User: My target is a universal stress protein from a Candidatus Jordarchaeia archaeon, and my binder is a nanobody.

Target: MYRKIMVATDGSEHSVKAVDHAIKLCKSTGAELLAVSVVNMDAFSCMEESDRDVYCKVQNALEKRANDILNDVEKKANKENVLVKKIIQMGDPAEVVVELAKREGADLIVIGTRGLLGVKRVVLGSHAEKIVRWSSVPVLVVR

Starting nanobody: EVQLVESGGGVVQPGGSLRLSCVASRIDISGHFMAWYRQTPGNQRDWLATIVTPELKIYADSVKGRFTVSRDNAKNTVYLQMNSLRPEDTALYYCRDSKYGYWGQGTLVTVSS

In silico complex, binder last:
Amino acid sequence: MYRKIMVATDGSEHSVKAVDHAIKLCKSTGAELLAVSVVNMDAFSCMEESDRDVYCKVQNALEKRANDILNDVEKKANKENVLVKKIIQMGDPAEVVVELAKREGADLIVIGTRGLLGVKRVVLGSHAEKIVRWSSVPVLVVR
Amino acid sequence: EVQLVESGGGVVQPGGSLRLSCVASRIDISGHFMAWYRQTPGNQRDWLATIVTPELKIYADSVKGRFTVSRDNAKNTVYLQMNSLRPEDTALYYCRDSKYGYWGQGTLVTVSS
């Protein structure tokens, strides 16, 4: 059914659930896992000249965190004998995920949802919503 | 209009501690990179710390191990816990929203014996 399954993760609680589910799918189908972490600097949008050194330090810290997250995914996948490829890329999470799925030949994208408030569970995070709208392959949203 | 209001500054002896607060109004700072800076007279503002998530915090070498940045998104507030204070930490302390570049008015910290 699937040969290459992509999971996007930022280390959040919801994305960890998505990773666990994607690994189980890869194990049951024999698919390989593409584990993607996107470094999004959009929350650091104001760039005065005095900000450049700080911007670089924050970007480097986010890249290190992304690498640590994907190393943990690799450990989980290896325990289940699932072949994994790790990708870190800068940019908008939704755009990067959709473009990488095409470039890498993924046939399924697995994502988490943003946190739900209180008893309401109808809110889909903005990046997840865009991925569902823009993807040319099936998208599995894990709650 | 958007406001960032720092508080908690004061006079403290060397080796002492202070906790600064920065409350944002008319802007939701959830998901923004929030930072602390300080300034001494005649000098540029020095970056001290940035908080991205509760788990991801970056510090300038001069304060690493002594200062801790944190946030409470429900209160729209960022904190700076300052320990092991030294006379050279005497400055006007500012918080900043790195998403849009807003600055607070600052809170004065004086470390003297």
């Amino acid at each position: 059914m699937y040969r290459k399954i992509m999971v996007a993760t930022d280390g959040s609680e919801h994305s960890v659930k998505a990773v666990d589910h994607a690994i189980k799918l890869c194990k049951s189908t024999g698919a390989e896992l593409l584990a993607v972490s996107v470094v999004n600097m959009d929350a650091f949008s104001c760039m005065e000249e005095s900000d450049r050194d700080v911007y670089c330090k924050v970007q480097n810290a986010l890249e290190k965190r992304a690498n640590d997250i994907l190393n943990d995914v690799e450990k989980k996948a290896n325990k289940e004998n699932v072949l994994v490829k790790k990708i870190i890329q800068m940019g908008d999470p939704a755009e990067v995920v959709v473009e990488l799925a095409k470039r890498e030949g993924a046939d399924l994208i697995v994502i988490g949802t943003r946190g739900l408030l209180g008893v309401k569970r109808v809110v889909l995070g903005s990046h997840a919503e865009k991925i569902v709208r823009w993807s040319s392959v099936p998208v599995l949203v894990v709650r | 209009e958007v406001q960032l209001v720092e508080s908690g500054g004061g006079v403290v002896q060397p080796g002492g501690s202070l906790r600064l607060s920065c409350v944002a109004s008319r802007i939701d700072i959830s998901g923004h990179f929030m930072a602390w800076y300080r300034q001494t007279p005649g000098n540029q503002r020095d970056w001290l710390a940035t908080i991205v998530t509760p788990e991801l915090k970056i510090y300038a070498d001069s304060v690493k191990g002594r200062f801790t940045v944190s946030r409470d998104n429900a209160k729209n507030t960022v904190y700076l816990q300052m320990n092991s204070l030294r006379p050279e930490d005497t400055a006007l302390y500012y918080c900043r929203d790195s998403k849009y570049g807003y600055w607070g008015q600052g809170t004065l910290v004086t470390v003297s014996s």

Where do they meet?

Advisor: The target's site includes a helical face carrying D51, K57, V58, A61, L62 and R65, a loop around A43 and F44, and another with L116 and L117. Numbering is sequential along each chain, not an antibody scheme. All structures and effects here come from a prediction model, so real binding may differ.

User: What do the binder mutations F33->V and Y100->P do?

Advisor: F33 in CDR1 rests against target M41, A43, F44, V58 and L62, while Y100 in CDR3 has no stable contact. Predicted affinity decreases sharply. V33 keeps only A43 and F44, so it may be too short to reach the helix, though the proline could also contribute.

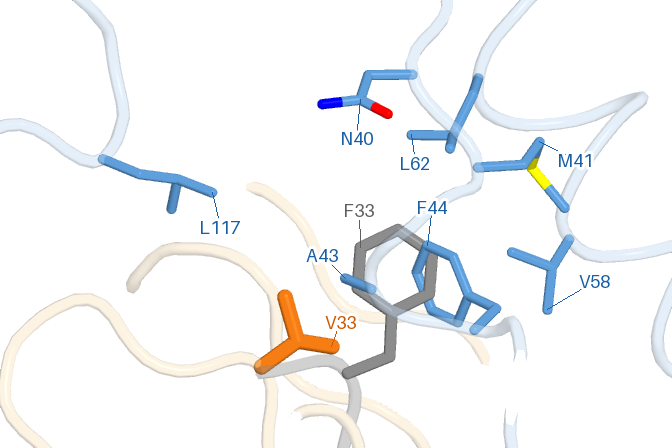
F33->V, with the old side chain gray, the new one orange, and target residues including A43, F44, V58 and L62 blue. The close-ups each come from a single predicted structure, whose polar contacts are dashed; the discussion ignores those that don't recur across predictions.

User: What about V52->L?

Advisor: V52 in CDR2 only grazes target V58 and L62. The modelled interaction gets stronger, and this mutant becomes the working design. Leucine settles against both residues, its extra carbon probably filling a hydrophobic gap.

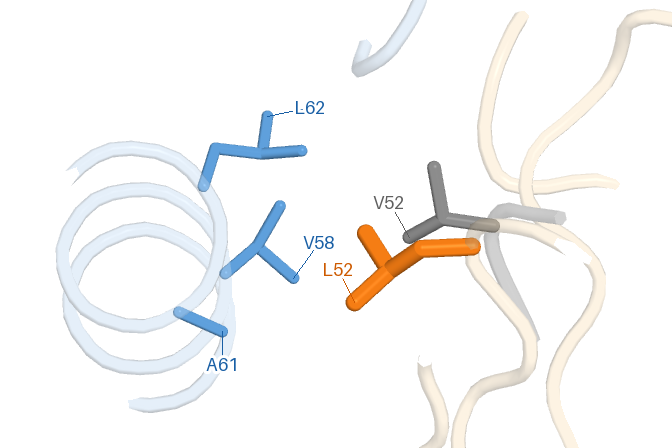
V52->L beside target V58, A61 and L62.

User: And F33->P?

Advisor: F33 spans target A43, F44, V58 and L62. This mutation brings a large decrease in predicted affinity. Proline holds the loop pair but loses the helix pair, suggesting that the ring's reach matters.

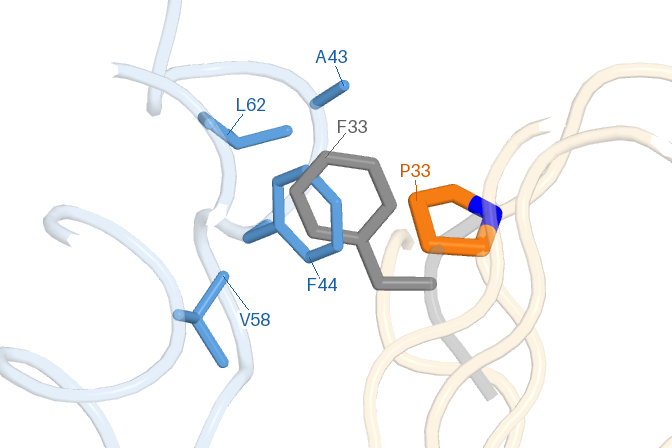
F33->P beside target A43, F44, V58 and L62.

User: What happens with F33->N and R96->S?

Advisor: F33 covers that hydrophobic patch, and R96 in CDR3 forms salt bridges with target E48 and D51. The modelled interaction gets much weaker. No reliable pose emerges, so lost packing and charge pairing are only plausible causes.

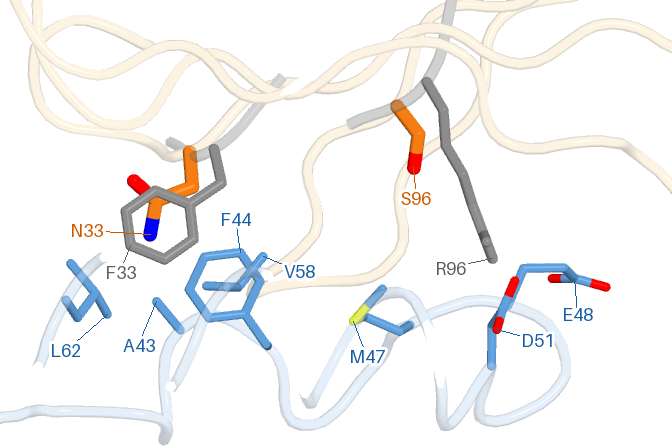
F33->N and R96->S with target F44, E48, D51, V58 and L62.

User: How does G101->D fare?

Advisor: G101 in CDR3 has no lasting target contact. Predicted affinity decreases greatly. The aspartate lies near target E48, and binder L52 slips off target V58. Repulsion between the acids may disturb the fit in this design.

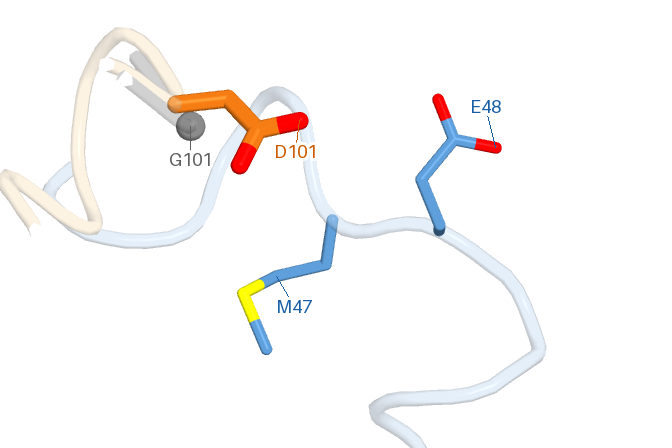
G101->D near target M47 and E48.

User: What about G31->A, E55->D and S98->L together?

Advisor: G31 brushes target A43, E55 has no steady partner, and S98 lies against target F44 with a backbone hydrogen bond to S45. Predicted affinity increases, and all three mutations join the working design.

D55 forms a salt bridge with target R65, L98 adds a backbone bond to target C46, and A31 makes only light contacts. Binder F33 also gains a backbone bond to target A43. Charge pairing and a better seated loop may both help, but their shares cannot be separated.

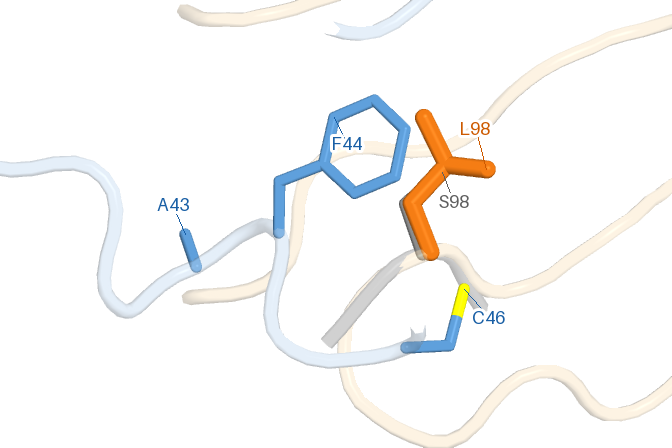
S98->L beside target A43, F44 and C46.

User: And H32->K with G101->D?

Advisor: H32 and G101 lightly touch target A43 and C46, respectively. Predicted affinity is about unchanged, so the working design stays. K32 finds no stable partner, and D101 leans on target M47, still near E48. That packing might offset repulsion, but the contacts don't settle why aspartate is tolerated here.

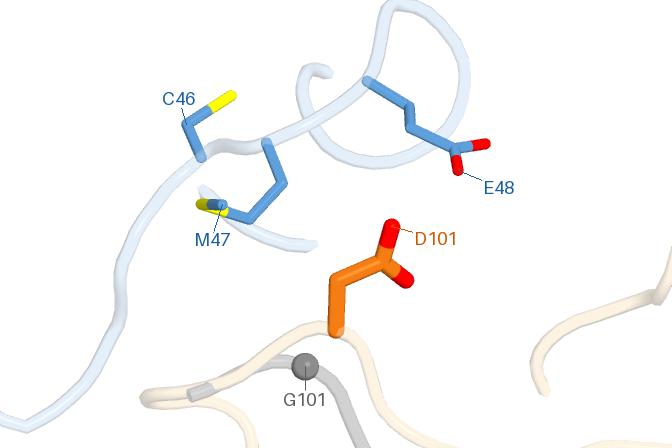
G101->D near target C46, M47 and E48.

User: What do H32->F, D55->W and L98->T do?

Advisor: H32 grazes target A43, D55 pairs with target R65, and L98 meets target F44, S45 and C46. The modelled interaction gets weaker. F32 has no steady contact, W55 rests on target R65 and L116 without a salt bridge, and T98 trades the C46 bond for one to A43. Either lost interaction could be responsible.

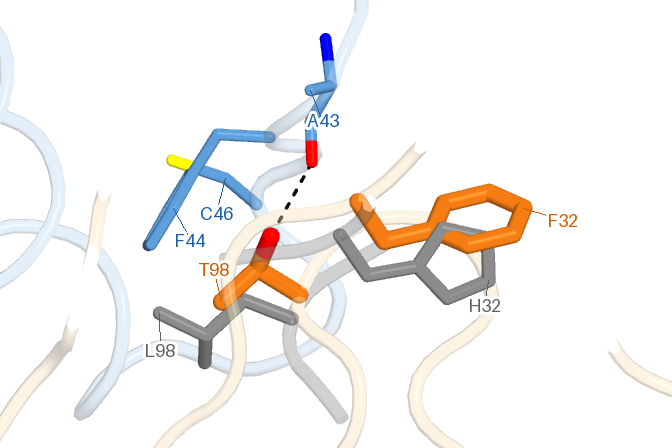
L98->T and H32->F with target A43, F44 and C46.

User: How about F33->W with G101->D?

Advisor: F33 bridges the target's loop and helix, while G101 skims target C46. This mutant's predicted affinity decreases. Tryptophan keeps the same packing partners but loses the backbone bond to target A43, and D101 again neighbours target E48. Salt bridges from binder R96 to E48 and binder K99 to target D42 disappear, perhaps because added bulk or charge shifts the loop.

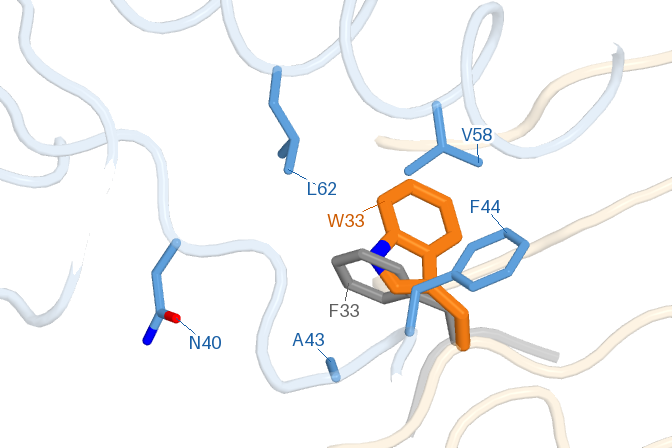
F33->W among target N40, A43, F44, V58 and L62.

User: And F33->W with T53->P?

Advisor: F33 sits on the same patch, and T53 in CDR2 hydrogen bonds to target R65. The result is a weaker modelled interaction. Proline gives up that bond, while W33 adds target M41 but again lacks the backbone bond to A43. The larger ring may fit less well, though neither mutant isolates it.

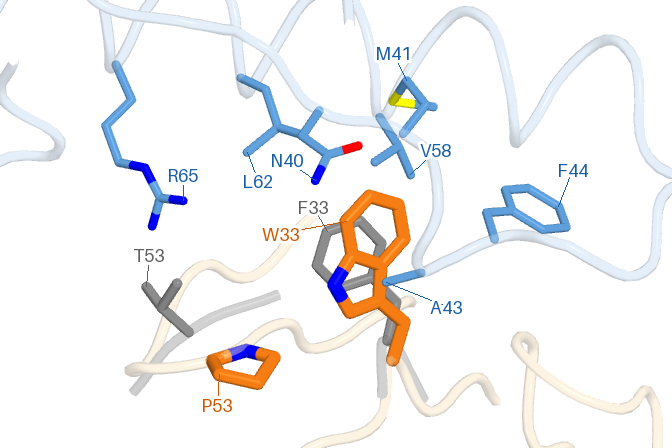
F33->W and T53->P with target M41, A43, F44, V58, L62 and R65.

User: What happens with P54->G and Y100->T?

Advisor: P54 in CDR2 makes no consistent contact, and Y100 just reaches target C46. The modelled interaction gets stronger, and both mutations enter the working design. G54 brushes target R65 and L116, T100 still grazes C46, and binder T53 gains a backbone hydrogen bond to R65. Glycine's flexibility may let CDR2 adjust, although T100 could contribute.

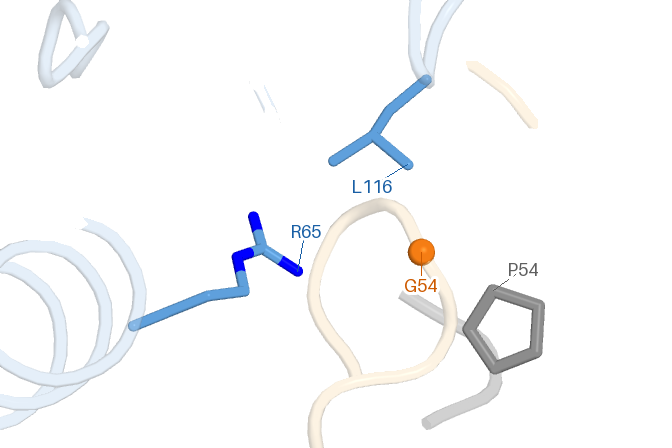
P54->G near target R65 and L116, with the old binder laid onto the new pose.

User: What about H32->K and I58->V?

Advisor: H32 now has no steady partner, and binder I58 lies against target K57 and V58. The modelled interaction stays about as strong, and neither mutation is kept. K32 remains unengaged, and the valine retains only K57. Binder L56 gains contact with target L62, possibly compensating.

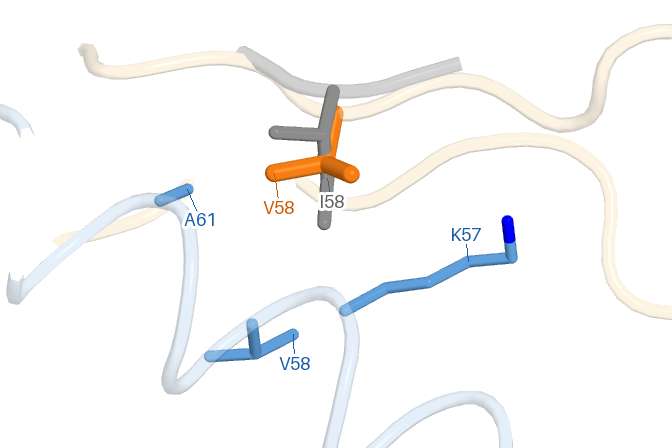
Binder I58->V beside target K57, V58 and A61.

User: And S30->R, I58->V and G101->D?

Advisor: S30 grazes target L117, I58 meets target K57 and V58, and G101 skims target C46. Predicted affinity holds roughly level, leaving the working design as it is. R30 and the valine make only glancing contacts, while D101 rests on C46 near target E48. A smaller hydrophobic residue at binder position 58 again seems tolerable, and the aspartate's cost appears to depend on context.

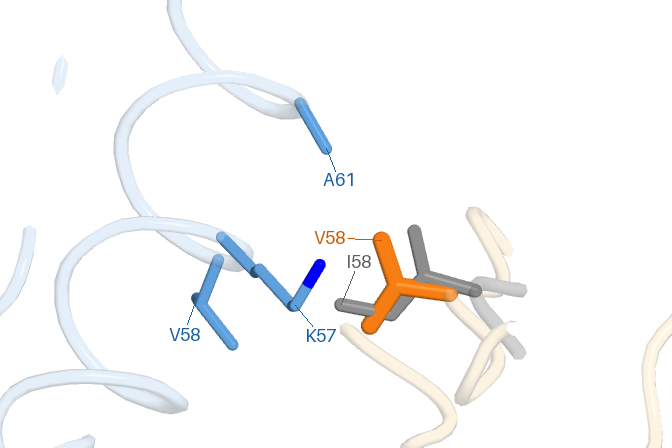
Binder I58->V facing target K57, V58 and A61.

User: How do L52->N and K99->S fare?

Advisor: L52 presses on target V58 and L62, and K99 lies against target A43, bonded backbone to backbone. Predicted affinity decreases. N52 scarcely reaches L62, while S99 hydrogen bonds to A43 without packing against it. A polar amide probably suits the hydrophobic helix face poorly, but both positions lose packing.

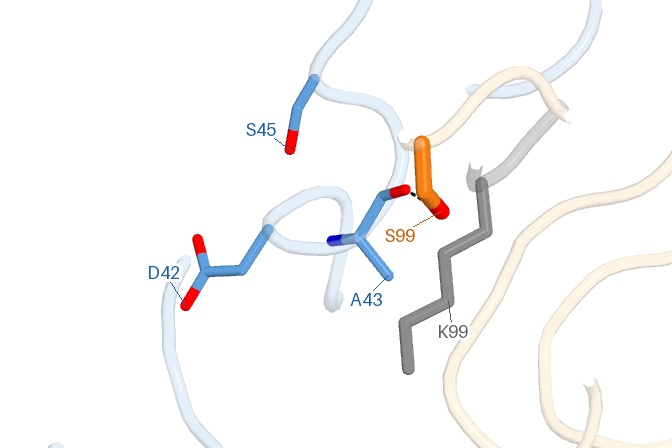
K99->S beside target D42, A43 and S45.

User: What do F33->I, I58->N and T100->I do?

Advisor: F33 links the target's loop and helix, I58 rests on target K57 and V58, and T100 brushes target C46. The modelled interaction gets far weaker. I33 keeps only target A43, N58 swaps its packing for a bond to the K57 backbone, and I100 still grazes C46. Reduced hydrophobic coverage is the likely cause.

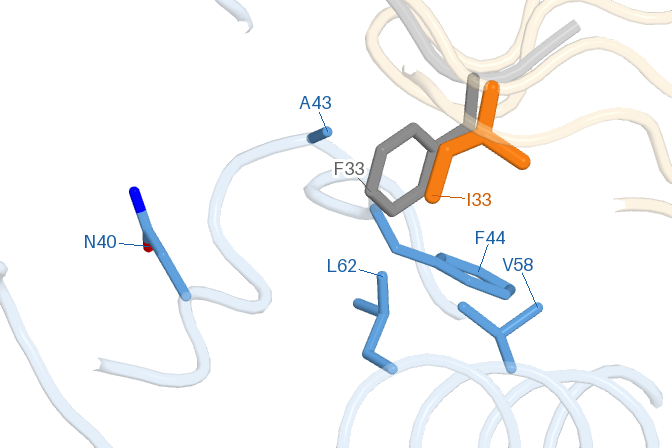
F33->I among target N40, A43, F44, V58 and L62.

User: And H32->I, L56->E and R96->Y?

Advisor: H32 has no stable contact, L56 lies on target A61 and R65, and R96 pairs with target D51. There is a steep decrease in predicted affinity. I32 grazes target A43, E56 forms a salt bridge with R65 but leaves A61, and Y96 bonds to the target's C46 backbone. These gains probably cannot replace the D51 salt bridge and leucine's packing.

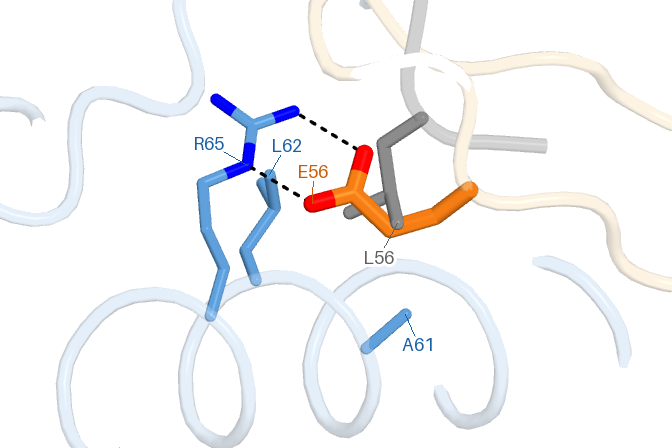
L56->E beside target A61, L62 and R65.

User: Which design comes out best overall?

Advisor: The working design with G31->A, V52->L, P54->G, E55->D, S98->L and Y100->T, whose predicted affinity is far above the start's.

Final nanobody: EVQLVESGGGVVQPGGSLRLSCVASRIDISAHFMAWYRQTPGNQRDWLATILTGDLKIYADSVKGRFTVSRDNAKNTVYLQMNSLRPEDTALYYCRDLKTGYWGQGTLVTVSS

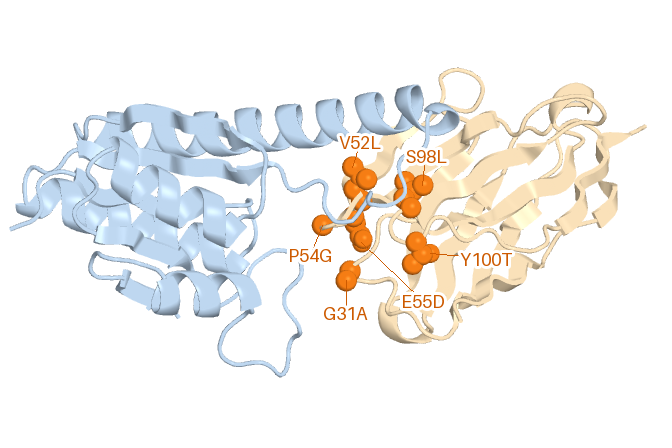
The whole final complex, with the target pale blue, the binder pale orange, and side chains that differ from the start as orange spheres.

User: What does this target want from a binder?

Advisor: The predictions favor phenylalanine at binder position 33, spanning the target's A43 and F44 on one side and V58 and L62 on the other. Along the helix they favor hydrophobic binder residues: leucine at 52, supported by W47, L56 and I58. Binder L98 and K99 hold the target loop through packing and backbone bonds. The favored polar anchors are binder R96 against target D51, and binder T53, beside a flexible G54, against target R65.

Though many mutations come in combination, the predictions argue against smaller side chains or tryptophan at 33, polar replacements at 52, 56 and 58, and losing R96. An acid at 101, near target E48, is sometimes tolerated but brings no predicted gain.